# Fitting a nanobody to the loops and helices of a DUF1642 protein

A surface that mixes exposed backbone with bulky side chains poses two chemical problems. Its amides and carbonyls need hydrogen-bond partners when water is displaced, while its nonpolar groups need a complementary shape. The site on this target, a DUF1642 domain-containing protein from Bacillota, combined polar loops with a helix bearing aromatic residues.

Target sequence: MNKKYEEIKFFAGNTIEQAVKELLSYKEEGKLVCGEFNGVVLYSDIVTMESAYQKITGKTKAEFDKSQQEWKEKYDEKKKKHEDEIPNLTKVWMEKGREILSEDRWEHWDKIVPVRLNDLNEDMELGASLDIVRILNSNGTLDEAKEKIESQGHSGMSFGLVCAMVKEFSDRGNEFVEYVK

Starting nanobody sequence: EVQLVESGGGLVEAGGSLRLSCVASGLTFSDFAMAWFRQVPGQEREFVSHISWSGGSTYYADSVKGRFTISRDNAKNAMYLQMNELKPDDTAVYYCAAGPPFYNFNPSRDAYFFWGQGTQVTVSS

Here is the predicted structure of the unmutated complex.
Amino acid sequence: MNKKYEEIKFFAGNTIEQAVKELLSYKEEGKLVCGEFNGVVLYSDIVTMESAYQKITGKTKAEFDKSQQEWKEKYDEKKKKHEDEIPNLTKVWMEKGREILSEDRWEHWDKIVPVRLNDLNEDMELGASLDIVRILNSNGTLDEAKEKIESQGHSGMSFGLVCAMVKEFSDRGNEFVEYVK
Amino acid sequence: EVQLVESGGGLVEAGGSLRLSCVASGLTFSDFAMAWFRQVPGQEREFVSHISWSGGSTYYADSVKGRFTISRDNAKNAMYLQMNELKPDDTAVYYCAAGPPFYNFNPSRDAYFFWGQGTQVTVSS
């Protein structure tokens, strides 16, 4: 028996529940409609909430909801642990800035530090940038600074962000960025 | 503690190949859809590829389609990105990401809960 279905598209970011509710609304209208959700084709005339969850996630809805809550709790725990560390990390990075930056740049550095620490992986740019500024402020050559930023490439660091920060926090920053671009 | 650890990055000539790996711990790997993102200096993170929890569905950014292949091995808690025909424009830090499978494919970073620290890929001209 070959049924002819009109194909619809689900929006990026739709949930399973939204997709099922949309298909069931077409079913109430007597329409044969199908749509693809993450590579799984759902059909208006046969879909149920449980069948969709099983096909898409490999779980019952109850199992999925429990698993989702457990992972959200783990995510929130990691985020809170990071947030609890921010006050101490802020003090550490402000002190590191005092060791390297000229006094006229300290206020701006203090504003940047907590912004960069707010992302779980952003404190790498603080250290990488200060390493370059240290070379430039100690009368190092552009080749020495270039060698240093190149050696950082294996740390997963964003080159452009480091360059922008060096530009912001060293009198030689513009010269350096032009040299390494 | 959930950790995603990328490896396999490096320096390669244009036209070459690399295979990235992402190994997960502290989570039930098969509960997650997985993705690769990349970040070019001075730009926001860019979606590269996505794979469903079972590996049965994959998506690719247009710029890498046909050259990159995402895969996963749930028994090893690992996801992979085979990158062929590499171009200088592929130079970036590559991140693995894990998110819940209940969203219809969404290339937004907001769809992912956990992220790795990244591995650098540099493609010389």

All structures and binding outcomes here were computed, and none was measured. Each step edited the reference, meaning the best design up to that point, and was judged against it.

## Step 1: F102P

Predicted affinity fell with F102P in CDR3, and the edit was dropped. Phe102 had rested against target Thr15, Ile16, Phe64 and Gln68, sharing a backbone hydrogen bond with Ile16. The variant could not be placed reliably, but proline lacks an amide hydrogen and restricts the backbone, so it may have disrupted that pairing.

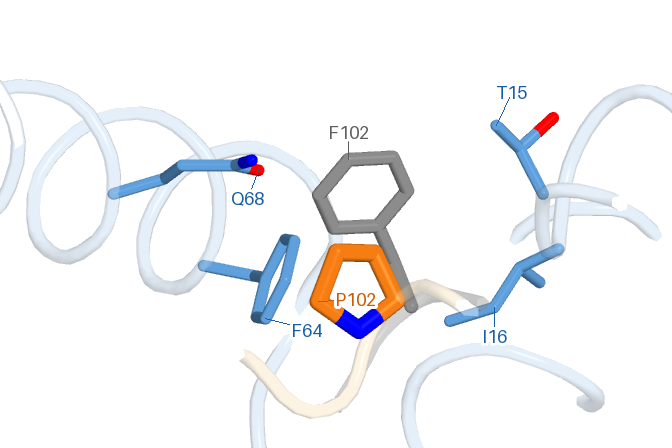
F102P is shown with the old side chain gray, the new one orange, and target Thr15, Ile16, Phe64 and Gln68 blue. Dashes in these pictures mark polar contacts in a single prediction; only those that persist from model to model count as bonds in the text.

## Step 2: L27N and Y103S

Combining L27N in CDR1 with Y103S in CDR3 made predicted affinity fall sharply, so neither was kept. Leu27 had touched target Trp71, while Tyr103 lay over target Gly13 and Thr15 and bonded through its backbone to Asn38. Small polar replacements plausibly sacrificed packing, although no dependable pose emerged and their effects could not be separated.

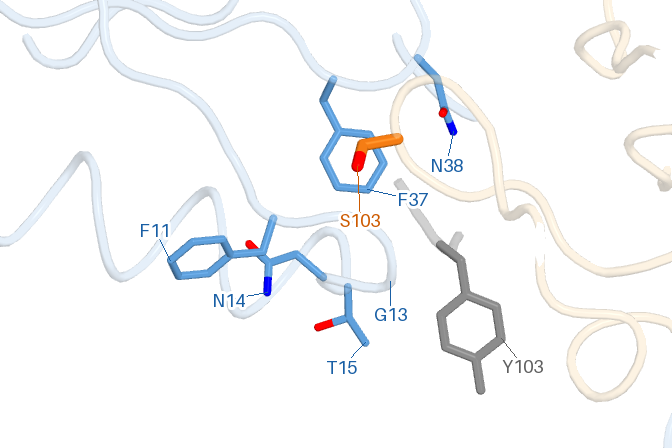
Y103S is overlaid on the earlier pose beside target Phe11, Gly13, Asn14, Thr15, Phe37 and Asn38.

## Step 3: F113L

With F113L in CDR3, predicted affinity rose, and the variant became the reference. Phe113 had leaned on target Tyr75, which leucine only grazed. The nanobody shifted, and its Phe102 stopped packing against target Ile16. These losses did not explain the gain, though a smaller side chain may have allowed better seating overall.

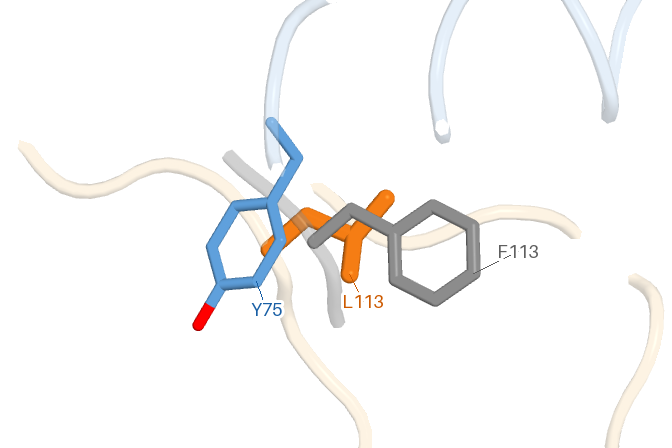
F113L appears beside target Tyr75.

## Step 4: W53K

The CDR2 edit W53K brought a steep fall in predicted affinity and was rejected. Trp53 had hydrogen-bonded to the backbone of target Ile56 while covering Thr57 and Gly58. Lysine can also donate a hydrogen bond, but its flexible chain probably could not replace the flat indole surface. The variant's pose remained uncertain.

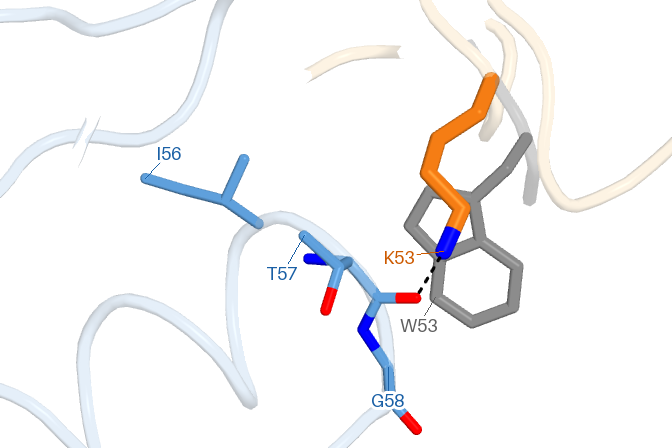
W53K is drawn with target Ile56, Thr57 and Gly58.

## Step 5: L27F and F102Y

When L27F in CDR1 accompanied F102Y in CDR3, predicted affinity rose, and both were carried forward. Phe27 met target Trp71, as leucine had. Tyr102 preserved the backbone bond to target Ile16 and contact with Thr15 and Phe64, and added packing against target Ile16 and Tyr53. Fuller packing may have helped, but neither edit was tested alone.

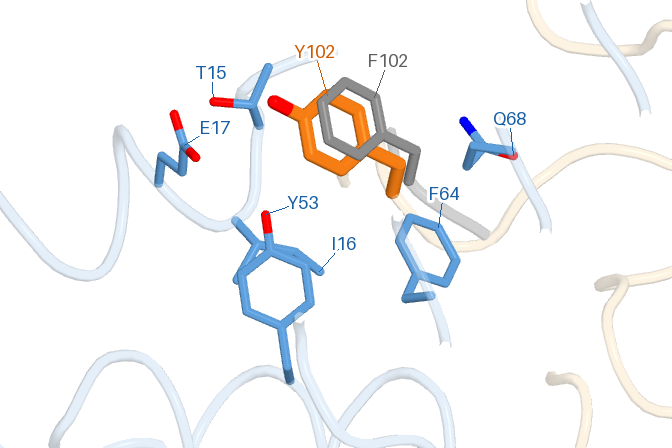
F102Y sits among target Thr15, Ile16, Glu17, Tyr53, Phe64 and Gln68.

## Step 6: W53K

Repeated on the updated reference, W53K made predicted affinity fall, so tryptophan stayed. Lys53 reached target Thr57 but lost the Ile56 hydrogen bond and Gly58 contact. The shifted nanobody gained a backbone bond between its Phe105 and target Gly13, yet gave up bonds to target Ser67, Gly39 and Asn38. This suggested that the indole also helped position neighbouring loops.

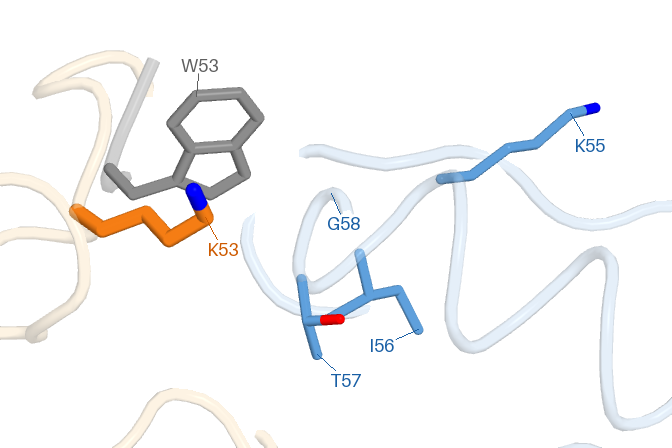
W53K appears with target Lys55, Ile56, Thr57 and Gly58.

## Step 7: F27L and N104Y

The CDR1 reversion F27L, paired with N104Y in CDR3, produced a fall in predicted affinity, and both were discarded. Leu27 did not maintain contact with target Trp71. Tyr104 packed against the target and kept its backbone pairing with Gly13 and Asn14, but lost asparagine's bonds to the backbone of target Phe10, Phe11 and Asn38. Bonds from binder Tyr59 and Pro101 also disappeared. A ring probably substituted poorly for the compact amide, although either edit could have contributed.

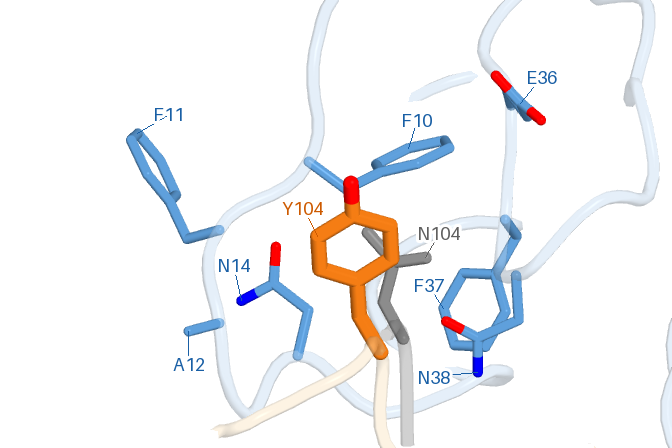
N104Y is shown among target Phe10, Phe11, Ala12, Asn14, Glu36, Phe37 and Asn38.

## Step 8: Y102H

Predicted affinity rose with Y102H, which entered the reference. This CDR3 histidine retained the backbone bond to target Ile16 and packing against Ile16 and Phe64, while releasing target Thr15 and Tyr53. The smaller polar ring may have been easier to accommodate, but the contacts alone did not account for the improvement.

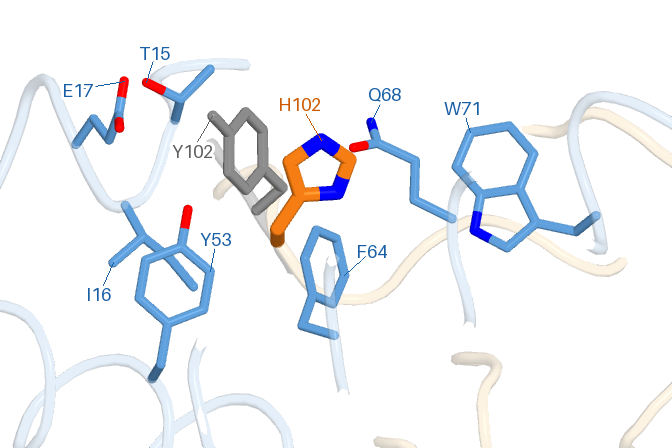
Y102H is drawn with target Thr15, Ile16, Glu17, Tyr53, Phe64, Gln68 and Trp71.

## Step 9: L113Y

After L113Y in CDR3, predicted affinity fell, and leucine was retained. Leu113 by now rested against target Trp71, whereas tyrosine merely brushed Gln68 and Tyr75. The pose moved, separating binder Val2, Asp31 and Pro100 from their partners on the target helix. Together with step 3, this suggested that leucine fitted here better than an aromatic ring.

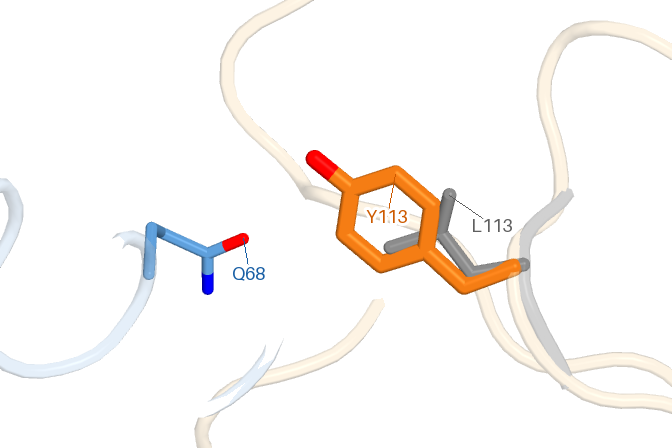
L113Y appears near target Gln68, with the old binder overlaid on the new pose.

## Step 10: W53T

Predicted affinity fell markedly with W53T in CDR2, leaving the reference unchanged. Threonine scarcely reached target Ile56 and reproduced neither tryptophan's hydrogen bond nor its packing against Thr57 and Gly58. The nanobody also shifted, losing packing with target Lys59, Lys74 and Tyr75. Like lysine, threonine apparently lacked the breadth this patch required.

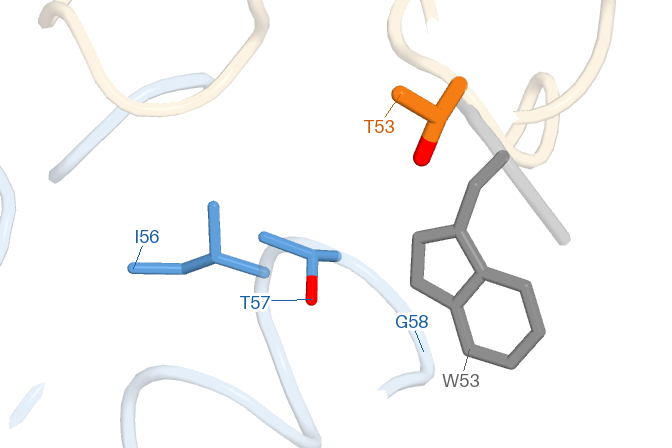
W53T is shown beside target Ile56, Thr57 and Gly58.

## Step 11: D31P

The CDR1 edit D31P led to a fall in predicted affinity and was set aside. Asp31 had formed a salt bridge with target Lys59 and a hydrogen bond to Ser67, while proline found no lasting partner. New contacts elsewhere, including a bond from binder His102 to target Gln68, apparently did not compensate for the missing carboxylate.

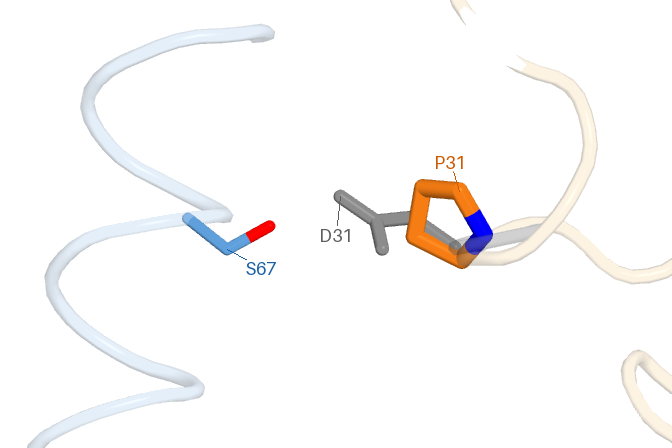
D31P appears near target Ser67, with the old binder superimposed on the new pose.

## Step 12: S57G

Predicted affinity held about steady with S57G in CDR2, and the reference kept serine. Removing the hydroxyl removed a bond to the backbone of target Asn38, leaving only glancing contact with Asn38 and Gly39. That bond may have been worth little, or new packing between binder Tyr59 and target Asn38 may have offset its loss.

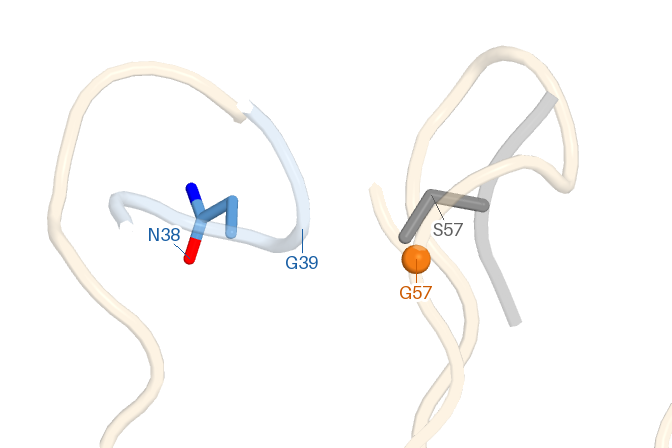
S57G is drawn beside target Asn38 and Gly39.

## Step 13: Y59L and H102L

Together, Y59L in CDR2 and H102L in CDR3 caused a large fall in predicted affinity, and neither was adopted. Leu59, lacking a hydroxyl, lost the bond to the backbone of target Gly39 and only skimmed Glu36. Leu102 kept its backbone bond and contact with target Phe64, but packed against Thr15 instead of Ile16. Binder Ser57 switched its bond from target Asn38 to Gly39, and binder Asp31 and Pro101 lost hydrogen bonds. This wider disturbance may explain the fall, which could not be assigned to either edit.

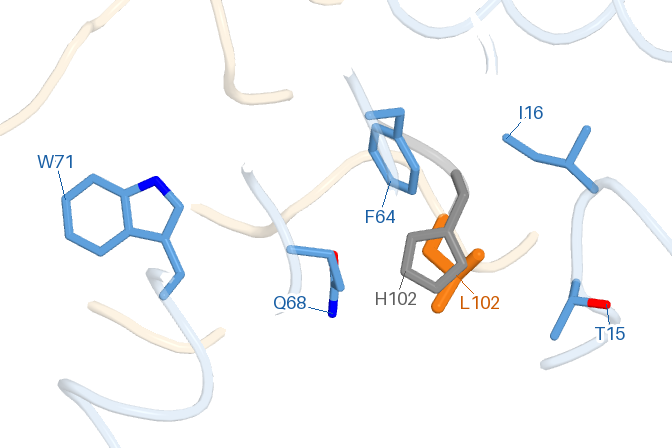
H102L sits among target Thr15, Ile16, Phe64, Gln68 and Trp71.

## Step 14: S57D and Y103R

With S57D in CDR2 and Y103R in CDR3, predicted affinity fell, so the reference stood. Asp57 lay against target Asn38 and Gly39 without serine's hydrogen bond. Arg103 retained tyrosine's contacts and added a bond to the backbone of target Gly13, while binder Asn104 lost packing against target Asn14. Placing charges against these loops may have cost more in hydration than it returned, though the individual effects were unresolved.

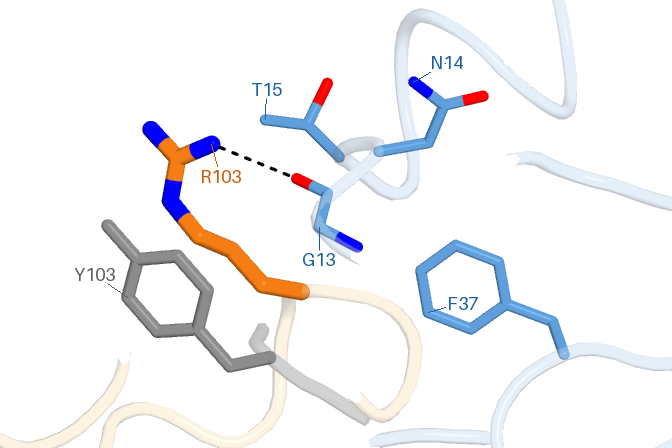
Y103R is shown with target Gly13, Asn14, Thr15 and Phe37.

## Step 15: R109K

The CDR3 edit R109K left predicted affinity essentially unchanged and was not kept. Arg109 had formed a salt bridge with target Glu122, whereas lysine made no persistent contact despite its matching charge. The bridge therefore seemed to contribute little.

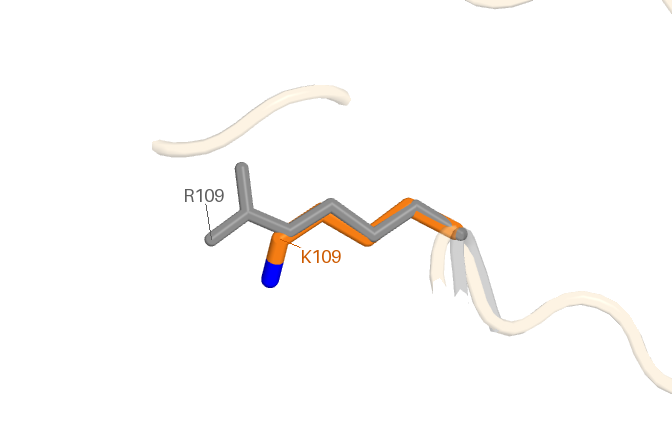
R109K is shown with the old binder overlaid on the new pose and no target residue near enough to draw.

## Step 16: R109Q

Predicted affinity also stayed about level with R109Q, and arginine remained. Neutral glutamine gave up the bridge to target Glu122 without finding another partner. Even the positive charge appeared dispensable, as can happen when water competes effectively with an ion pair.

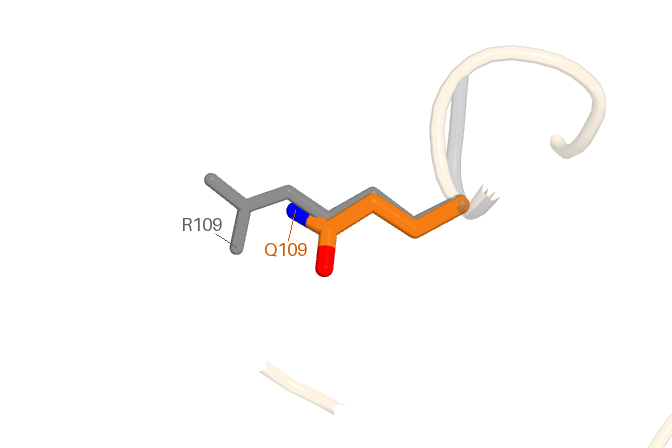
R109Q appears with the old binder superimposed on the new pose and no target residue within drawing range.

## The final design and what the target wants

The best design came from step 8 and carried L27F, F102H (by way of tyrosine) and F113L. Its predicted affinity was far above that of the start, and its interface was modelled with confidence.

Final sequence: EVQLVESGGGLVEAGGSLRLSCVASGFTFSDFAMAWFRQVPGQEREFVSHISWSGGSTYYADSVKGRFTISRDNAKNAMYLQMNELKPDDTAVYYCAAGPPHYNFNPSRDAYLFWGQGTQVTVSS

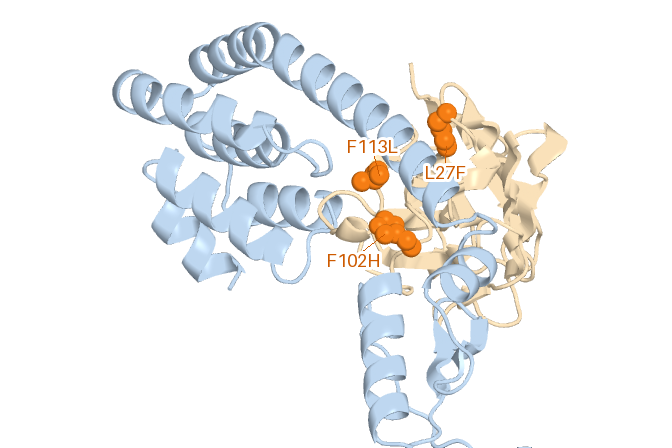
The final complex shows the target in pale blue and the binder in pale orange, with side chains that differ from the start as orange spheres.

The predictions favor a CDR3 whose residues 101 to 105 hydrogen-bond with the target around Gly13, Ile16 and Asn38. Within that stretch they favor histidine at 102 and, on the weaker evidence of paired edits, tyrosine at 103 and the small amide of Asn104. Elsewhere on the binder, they favor the broad, hydrogen-bonding ring of Trp53, the carboxylate of Asp31 opposite target Lys59, and aliphatic Leu113 beside target Trp71. Support for binder Phe27 and Tyr59 came only from paired edits, while position 57 tolerated glycine and 109 accepted lysine or glutamine.

They disfavor proline at binder positions 31 and 102, lysine or threonine at 53, and phenylalanine or tyrosine at 113. Overall, they favor preserving the hydrogen bonds to the target's loops and choosing side chains that fit around them, even when a larger residue would touch more surface.